The target was UPF0102 protein ACD_41C00052G0003, a bacterial protein, and the starting design was a 73-residue helical minibinder.

Target sequence: MYQRHMTGKRGEDQAVEYLTQHGYAILERNWFKRIGEIDIIARKGDVIYFFEVKTRSGLKYGHPFEAISQYRIRMIKRLGAVYVSDHQLSYRALAVGAIGIVGKQLTCLPNVDIVS

Starting design: QPSPEERRRRELWAKLLPVLQRMQDASPEERRRLAREVIEEVKREYANFPPETLARKLRVFERFAGLIMANPQ

Co-folded model of the target and the binder:
Amino acid sequence: MYQRHMTGKRGEDQAVEYLTQHGYAILERNWFKRIGEIDIIARKGDVIYFFEVKTRSGLKYGHPFEAISQYRIRMIKRLGAVYVSDHQLSYRALAVGAIGIVGKQLTCLPNVDIVS
Amino acid sequence: QPSPEERRRRELWAKLLPVLQRMQDASPEERRRLAREVIEEVKREYANFPPETLARKLRVFERFAGLIMANPQ
């Protein structure tokens, strides 16, 4: 039995479980291009979501959402545009979402940014 | 090691995260009201701090509140 070690990988598994339980279809995990990576790509209805997942064991170094910069959000939007073009996907809107995990507590903000 | 600052940060986020989550499902008018609530709470919490400290905190919360407020339904 493989033992998961990294908090980030465990956090992404928690995020996938949360999204699946809340009606999202997972399209990709750790989708990579030369300019960067998107942690989770998911669809709910006719909206495609690009999620950033940040995990912390506690709040000593700030809430996980404090680590998500405007630059990072802009990069995710850029990467998401590439993804939908590469896969020729139809959609009503594209959204950047954020999932923050502090210990066992998960918070999801699925619509931090939307491009319709 | 700013232990009092860690406590302040913890309490502020615990107070404001539920508001940010409510904004996700709110009408555009309710989103505007909730966004103002978030920003005013940050201003109140850091009112007696140097302006630069307040500005840094505002940038974090304005990012989420402002972006969410601008999103279409």

The binder lay against the target with its first and third helices. Its first helix ran from the target loop around L59, past F65 and E66, to L109 and N111. From the third helix, binder F64 rested on target F65, L109 and V112, while R63 hydrogen-bonded to the backbone of target I68. In the tail, binder N71 bonded to the backbone of target N111.

Every structure and outcome here came from computer prediction, with nothing measured in a lab.

## Design 1: R9K, F64N, Q73N

With R9K, F64N and Q73N, the binder was predicted to bind much more weakly than the start. It could not be placed reliably on the target. Trading F64's ring for a small polar amide plausibly left the hydrophobic patch at target F65, L109 and V112 uncovered, though the other changes may have contributed.

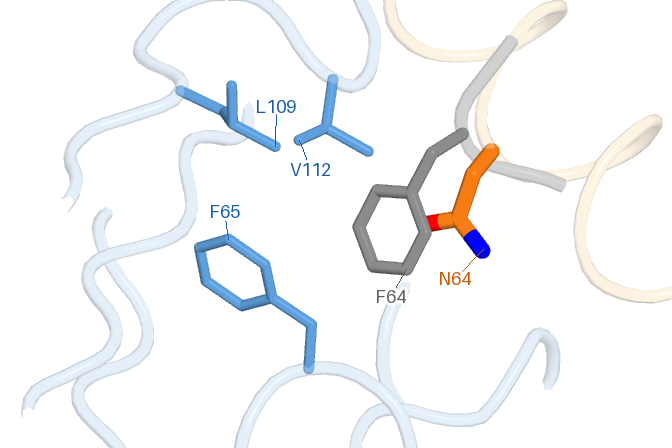
F64N beside target F65, L109 and V112, with the variant overlaid on the earlier pose (old side chain gray, new orange, target blue). These views use one predicted model apiece and draw its polar contacts as dashes; some don't hold up in repeat predictions, and the text doesn't count them.

## Design 2: L20I, I68V, P72N

The changes L20I, I68V and P72N left predicted binding about the same. Binder I20 met target L109 just as leucine had. Binder V68 and N72 made no lasting contact, suggesting that their predecessors' contacts, including P72's with target I114, were dispensable.

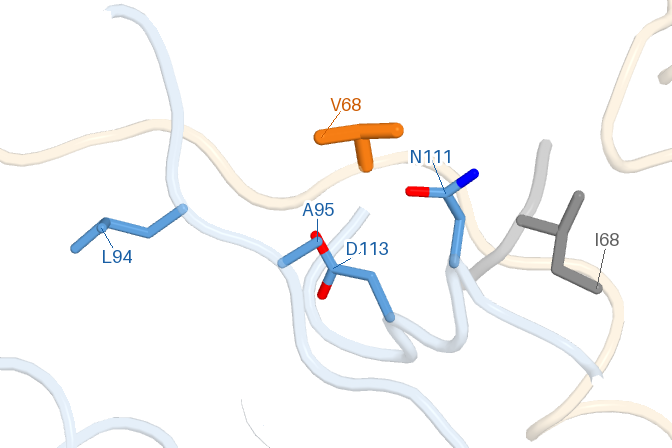
I68V near target N111 and D113, with the old binder overlaid on the new pose.

## Design 3: E6K, R9Y, Q24K

Combining E6K, R9Y and Q24K gave a far poorer predicted binder, with no dependable pose. All three original residues had hydrogen-bonded to target backbone: E6 and R9 around K60, and Q24 at N111. Disturbing both ends of the first helix may have been too much.

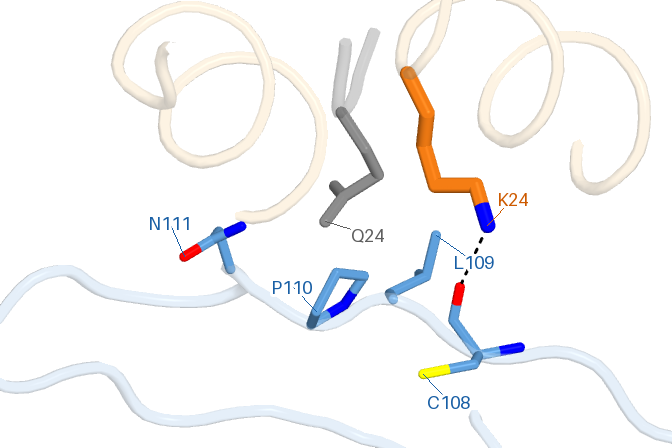
Q24K with target L109, P110 and N111.

## Design 4: R9M

R9M alone was predicted to bind more tightly and became the running best. Arginine had bonded to the backbone of target L59 and K60, whereas methionine only grazed target E66. The contacts did not explain the gain, but those bonds were evidently not required.

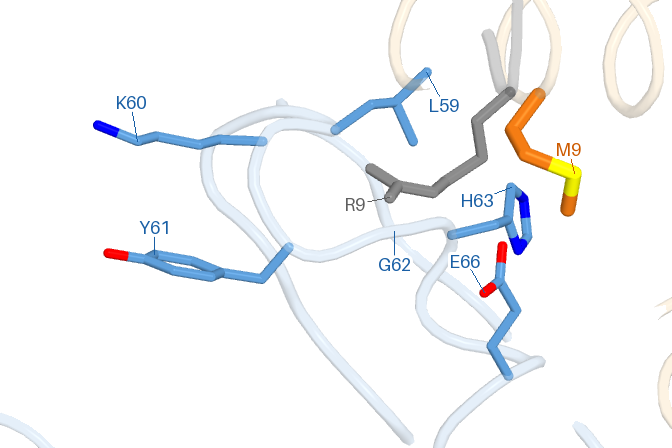
R9M with target L59, K60 and E66.

## Design 5: R10Y

Adding R10Y made a poorer predicted binder than the running best. Tyrosine kept the contact with target L59, reached V102 and hydrogen-bonded to Q105. Elsewhere, binder R63 lost its bond to target I68, which may have outweighed these additions.

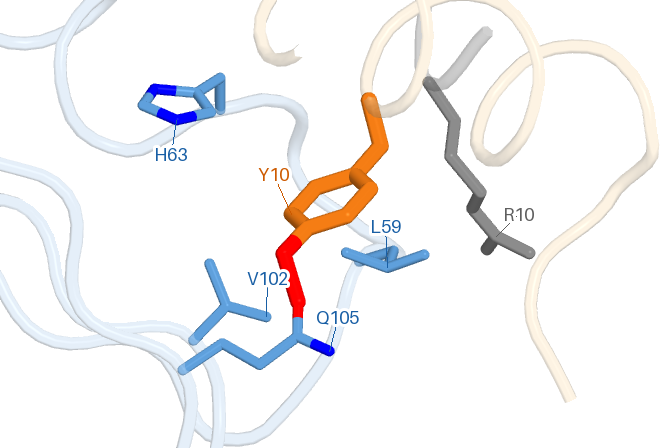
R10Y with target L59, V102 and Q105.

## Design 6: M9A, R10Y, Y46F

Together, M9A, R10Y and Y46F were predicted to bind more tightly, and all were carried forward. Binder Y10 lay on target L59, A9 skimmed target E66, and F46 stayed off the interface. Since R10Y alone had hurt, the gain presumably depended on one or both of its companions.

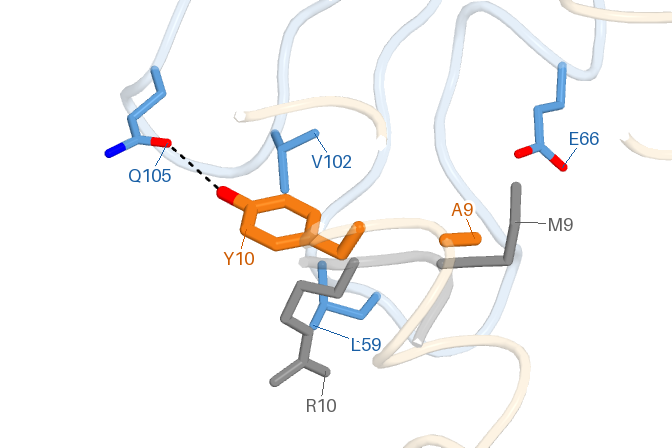
R10Y and M9A with target L59, E66 and V102.

## Design 7: P2V, R63N, L67K

A much poorer predicted binder came from P2V, R63N and L67K. Binder V2 hardly reached target L59, and N63 kept the bond to target I68 but lost S69 and Q70. Binder L67 had covered target I73 and V112, a hydrophobic surface that charged lysine abandoned. Binder N71 also lost backbone bonds, so the tail may have loosened.

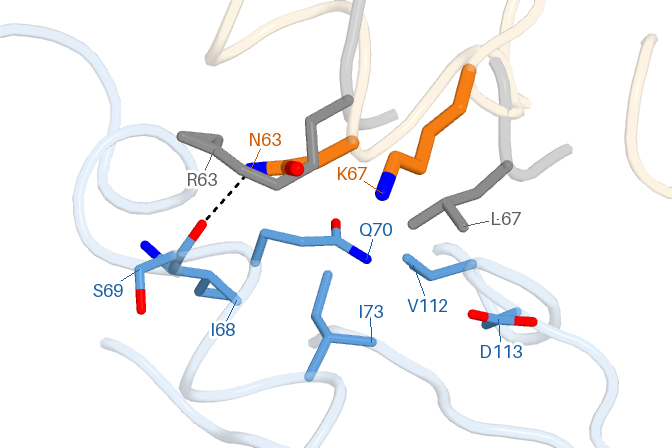
R63N and L67K with target I68, Q70, I73 and V112.

## Design 8: A9V, L17I, K57H

The design carrying A9V, L17I and K57H was predicted to bind more weakly. Binder V9, like alanine, only brushed target E66. Binder I17 held target F65 and T107 but lost H63 and L109, and H57 gave up a salt bridge to target E66. Isoleucine's different branching may have fitted less well, though no change was isolated.

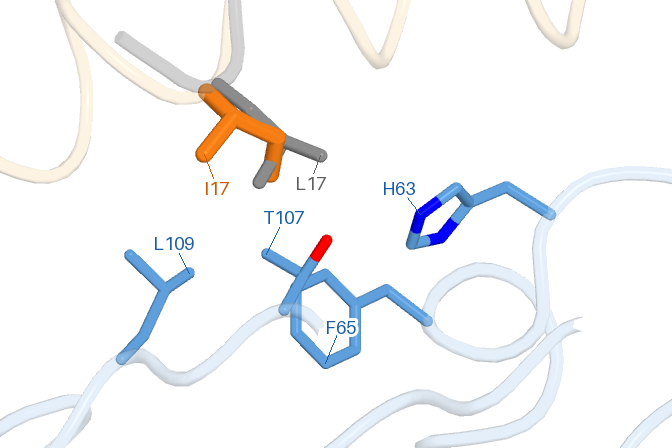
L17I with target H63, F65, T107 and L109.

## Design 9: N71E

With only N71E, the binder was predicted to bind far more weakly. Asparagine had bonded to the backbone of target N111 and I114. Glutamate made no stable contact, and binder L67, I68 and P72 lost contacts too. A carboxylate cannot donate hydrogen bonds as an amide does, and target D113 may also have repelled it.

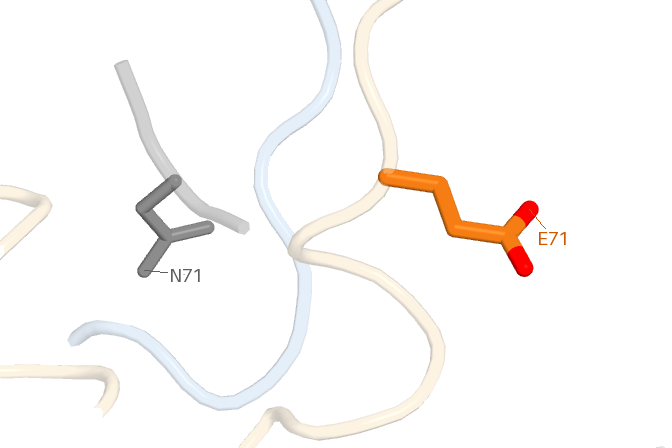
N71E, with the old binder overlaid on the new pose and no target residue close enough to draw.

## Design 10: Y10I

Y10I yielded a poorer predicted binder. Isoleucine still touched target L59, but binder P2 and E6 lost their contacts with that loop. Perhaps a shorter, branched side chain supported this end of the helix less well.

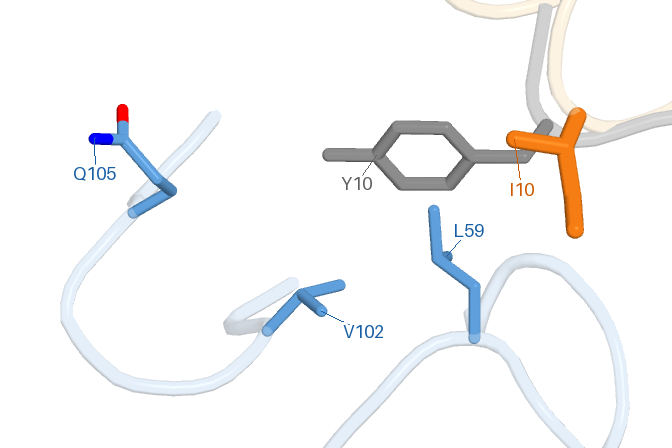
Y10I with target L59, V102 and Q105.

## Design 11: A35V

The single change A35V was predicted to bind more tightly, making it the running best. Neither residue, in the second helix, contacted the target. Binder E6 and A9 gained contact with target L59, while W13 lost target F65 and its bond to E66. Any benefit was probably indirect, through how the helices packed together.

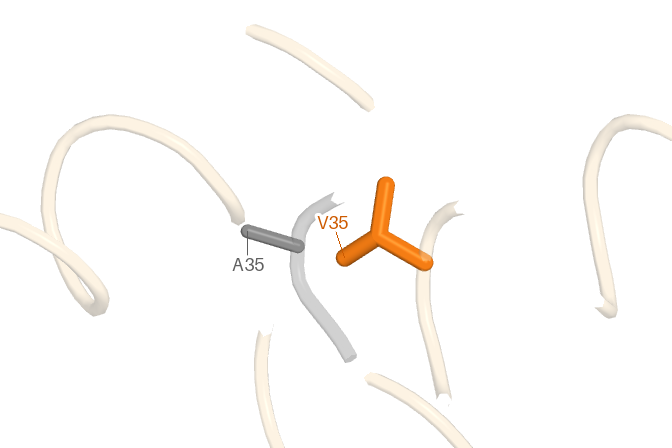
A35V, with no target residue close enough to draw.

## Design 12: P18A, A47P, K57G

P18A, A47P and K57G produced a better predicted binder, the new running best. None of the new residues contacted the target. Binder K57's salt bridge to target E66 disappeared, but binder R56 formed one instead. Removing a proline from within the first helix may also have helped, although the credit could not be divided.

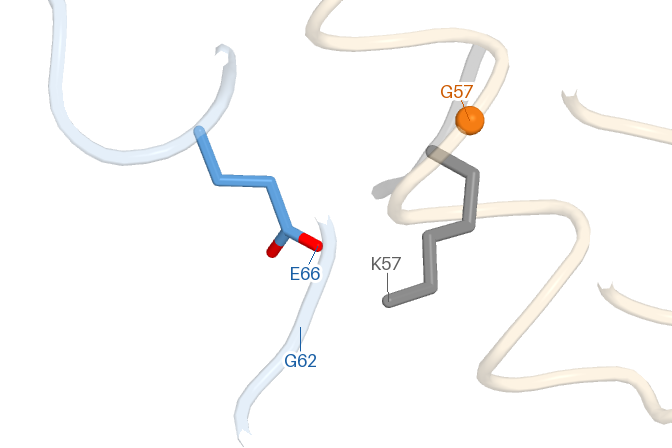
K57G with target G62 and E66.

## Design 13: A9E

A9E was an equally good predicted binder, or nearly so, and was not kept. Glutamate lay more fully against target L59 than alanine had, apparently to no advantage.

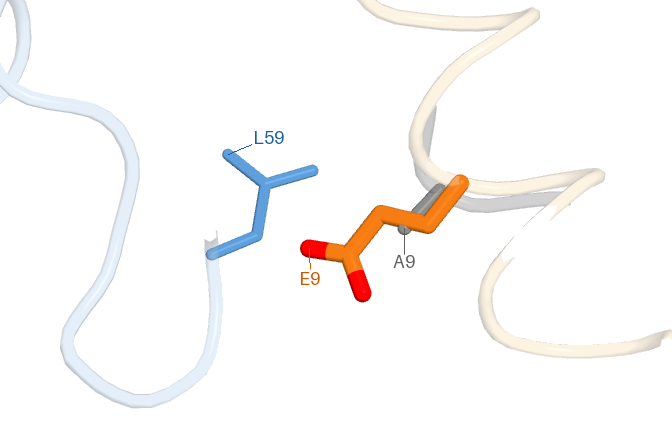
A9E with target L59.

## Design 14: Q24E

After Q24E, predicted binding was essentially unchanged, and glutamine stayed. Glutamate preserved the contacts with target L109, P110 and N111, including the backbone bond. Both side chains have similar reach and can accept a hydrogen bond, which may have been all this site needed.

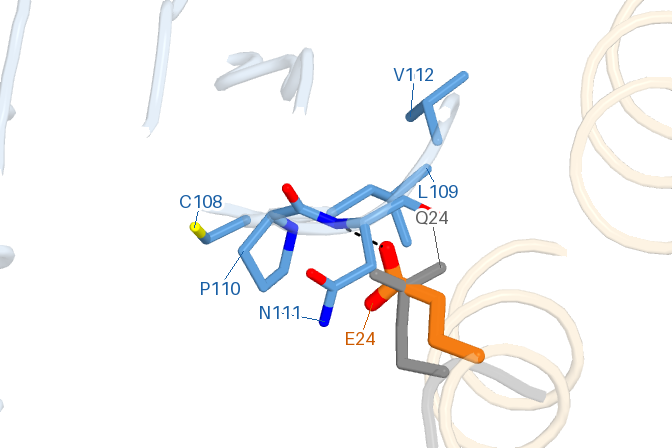
Q24E with target L109, P110 and N111.

## Design 15: Y10R

Restoring arginine with Y10R made little difference to predicted binding, so tyrosine remained. Arginine lost target V102 but kept L59, suggesting that either long side chain could serve here.

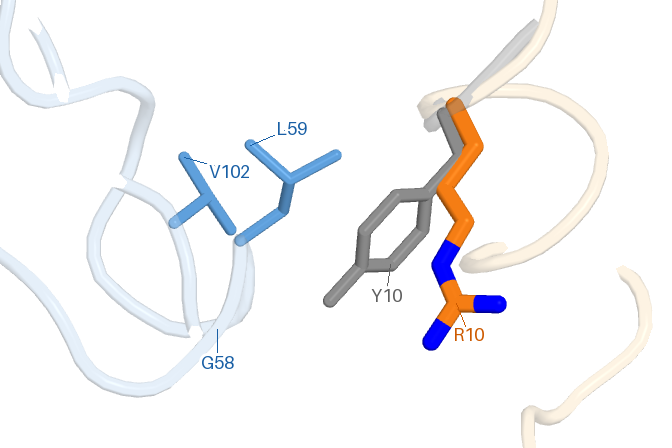
Y10R with target L59 and V102.

## Design 16: A9I, Y10R, R56Y

The combination of A9I, Y10R and R56Y was predicted to bind more weakly. Binder I9 pressed against target L59, which R10 now scarcely reached. Binder Y56 touched target E66 but could not form arginine's salt bridge. As Y10R alone had been neutral, the lost charge pair or the bulkier residue at position 9 was the likelier cause.

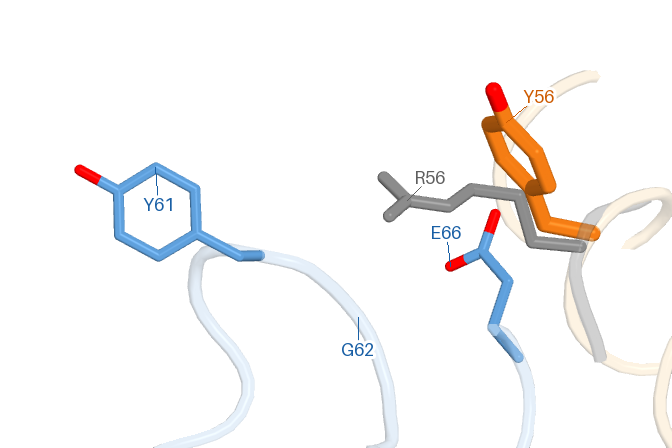
R56Y with target Y61, G62 and E66.

## Design 17: L20Q, R63M, L67I

L20Q, R63M and L67I resulted in a far poorer predicted binder, whose pose was uncertain. Glutamine brought polarity to the position facing target L109. Methionine could not reproduce R63's bonds to the backbone of target F65 and I68, and isoleucine reshaped the side chain that had covered target I73 and V112. Any of these could have mattered.

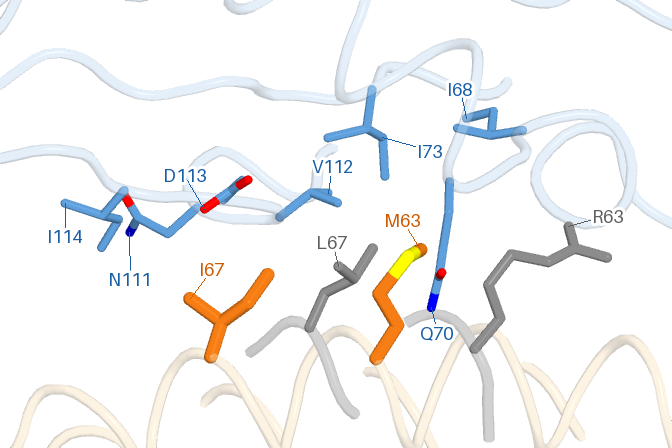
R63M and L67I with target I68, Q70, I73 and V112.

## What the target favored

The best overall was design 12, predicted to bind far more tightly than the start. It carried R9A, R10Y, P18A, A35V, Y46F, A47P and K57G.

Final design: QPSPEERRAYELWAKLLAVLQRMQDASPEERRRLVREVIEEVKREFPNFPPETLARGLRVFERFAGLIMANPQ

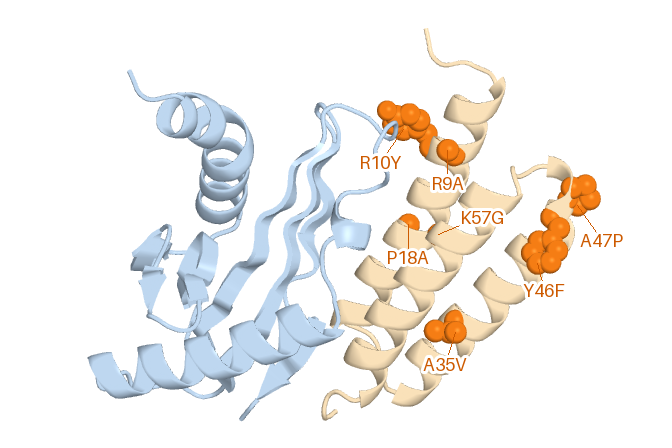
The final complex, with the target pale blue, the binder pale orange and side chains that differ from the start as orange spheres.

The predictions favored hydrophobic cover for target F65, I73, L109 and V112, supplied by binder L17, L20, V60, F64 and L67, with W13 alongside on target L59, H63 and E66. Designs with polar residues at binder 20, 64 or 67 fared badly, though always with other changes present.

Around that core, they favored polar side chains that met the target's backbone: asparagine at binder 71, where glutamate was the clearest thing to avoid, glutamine or glutamate at 24 and, less certainly, arginine at 63. A positive partner for target E66, finally binder R56, also seemed useful.

Near target L59, tyrosine or arginine suited binder position 10, while isoleucine did not. Position 9 accepted methionine, alanine or glutamate, whereas valine and isoleucine appeared only in poorer combinations. Extra contacts did not guarantee tighter predicted binding, and positions away from the interface, such as binder 35, were worth exploring.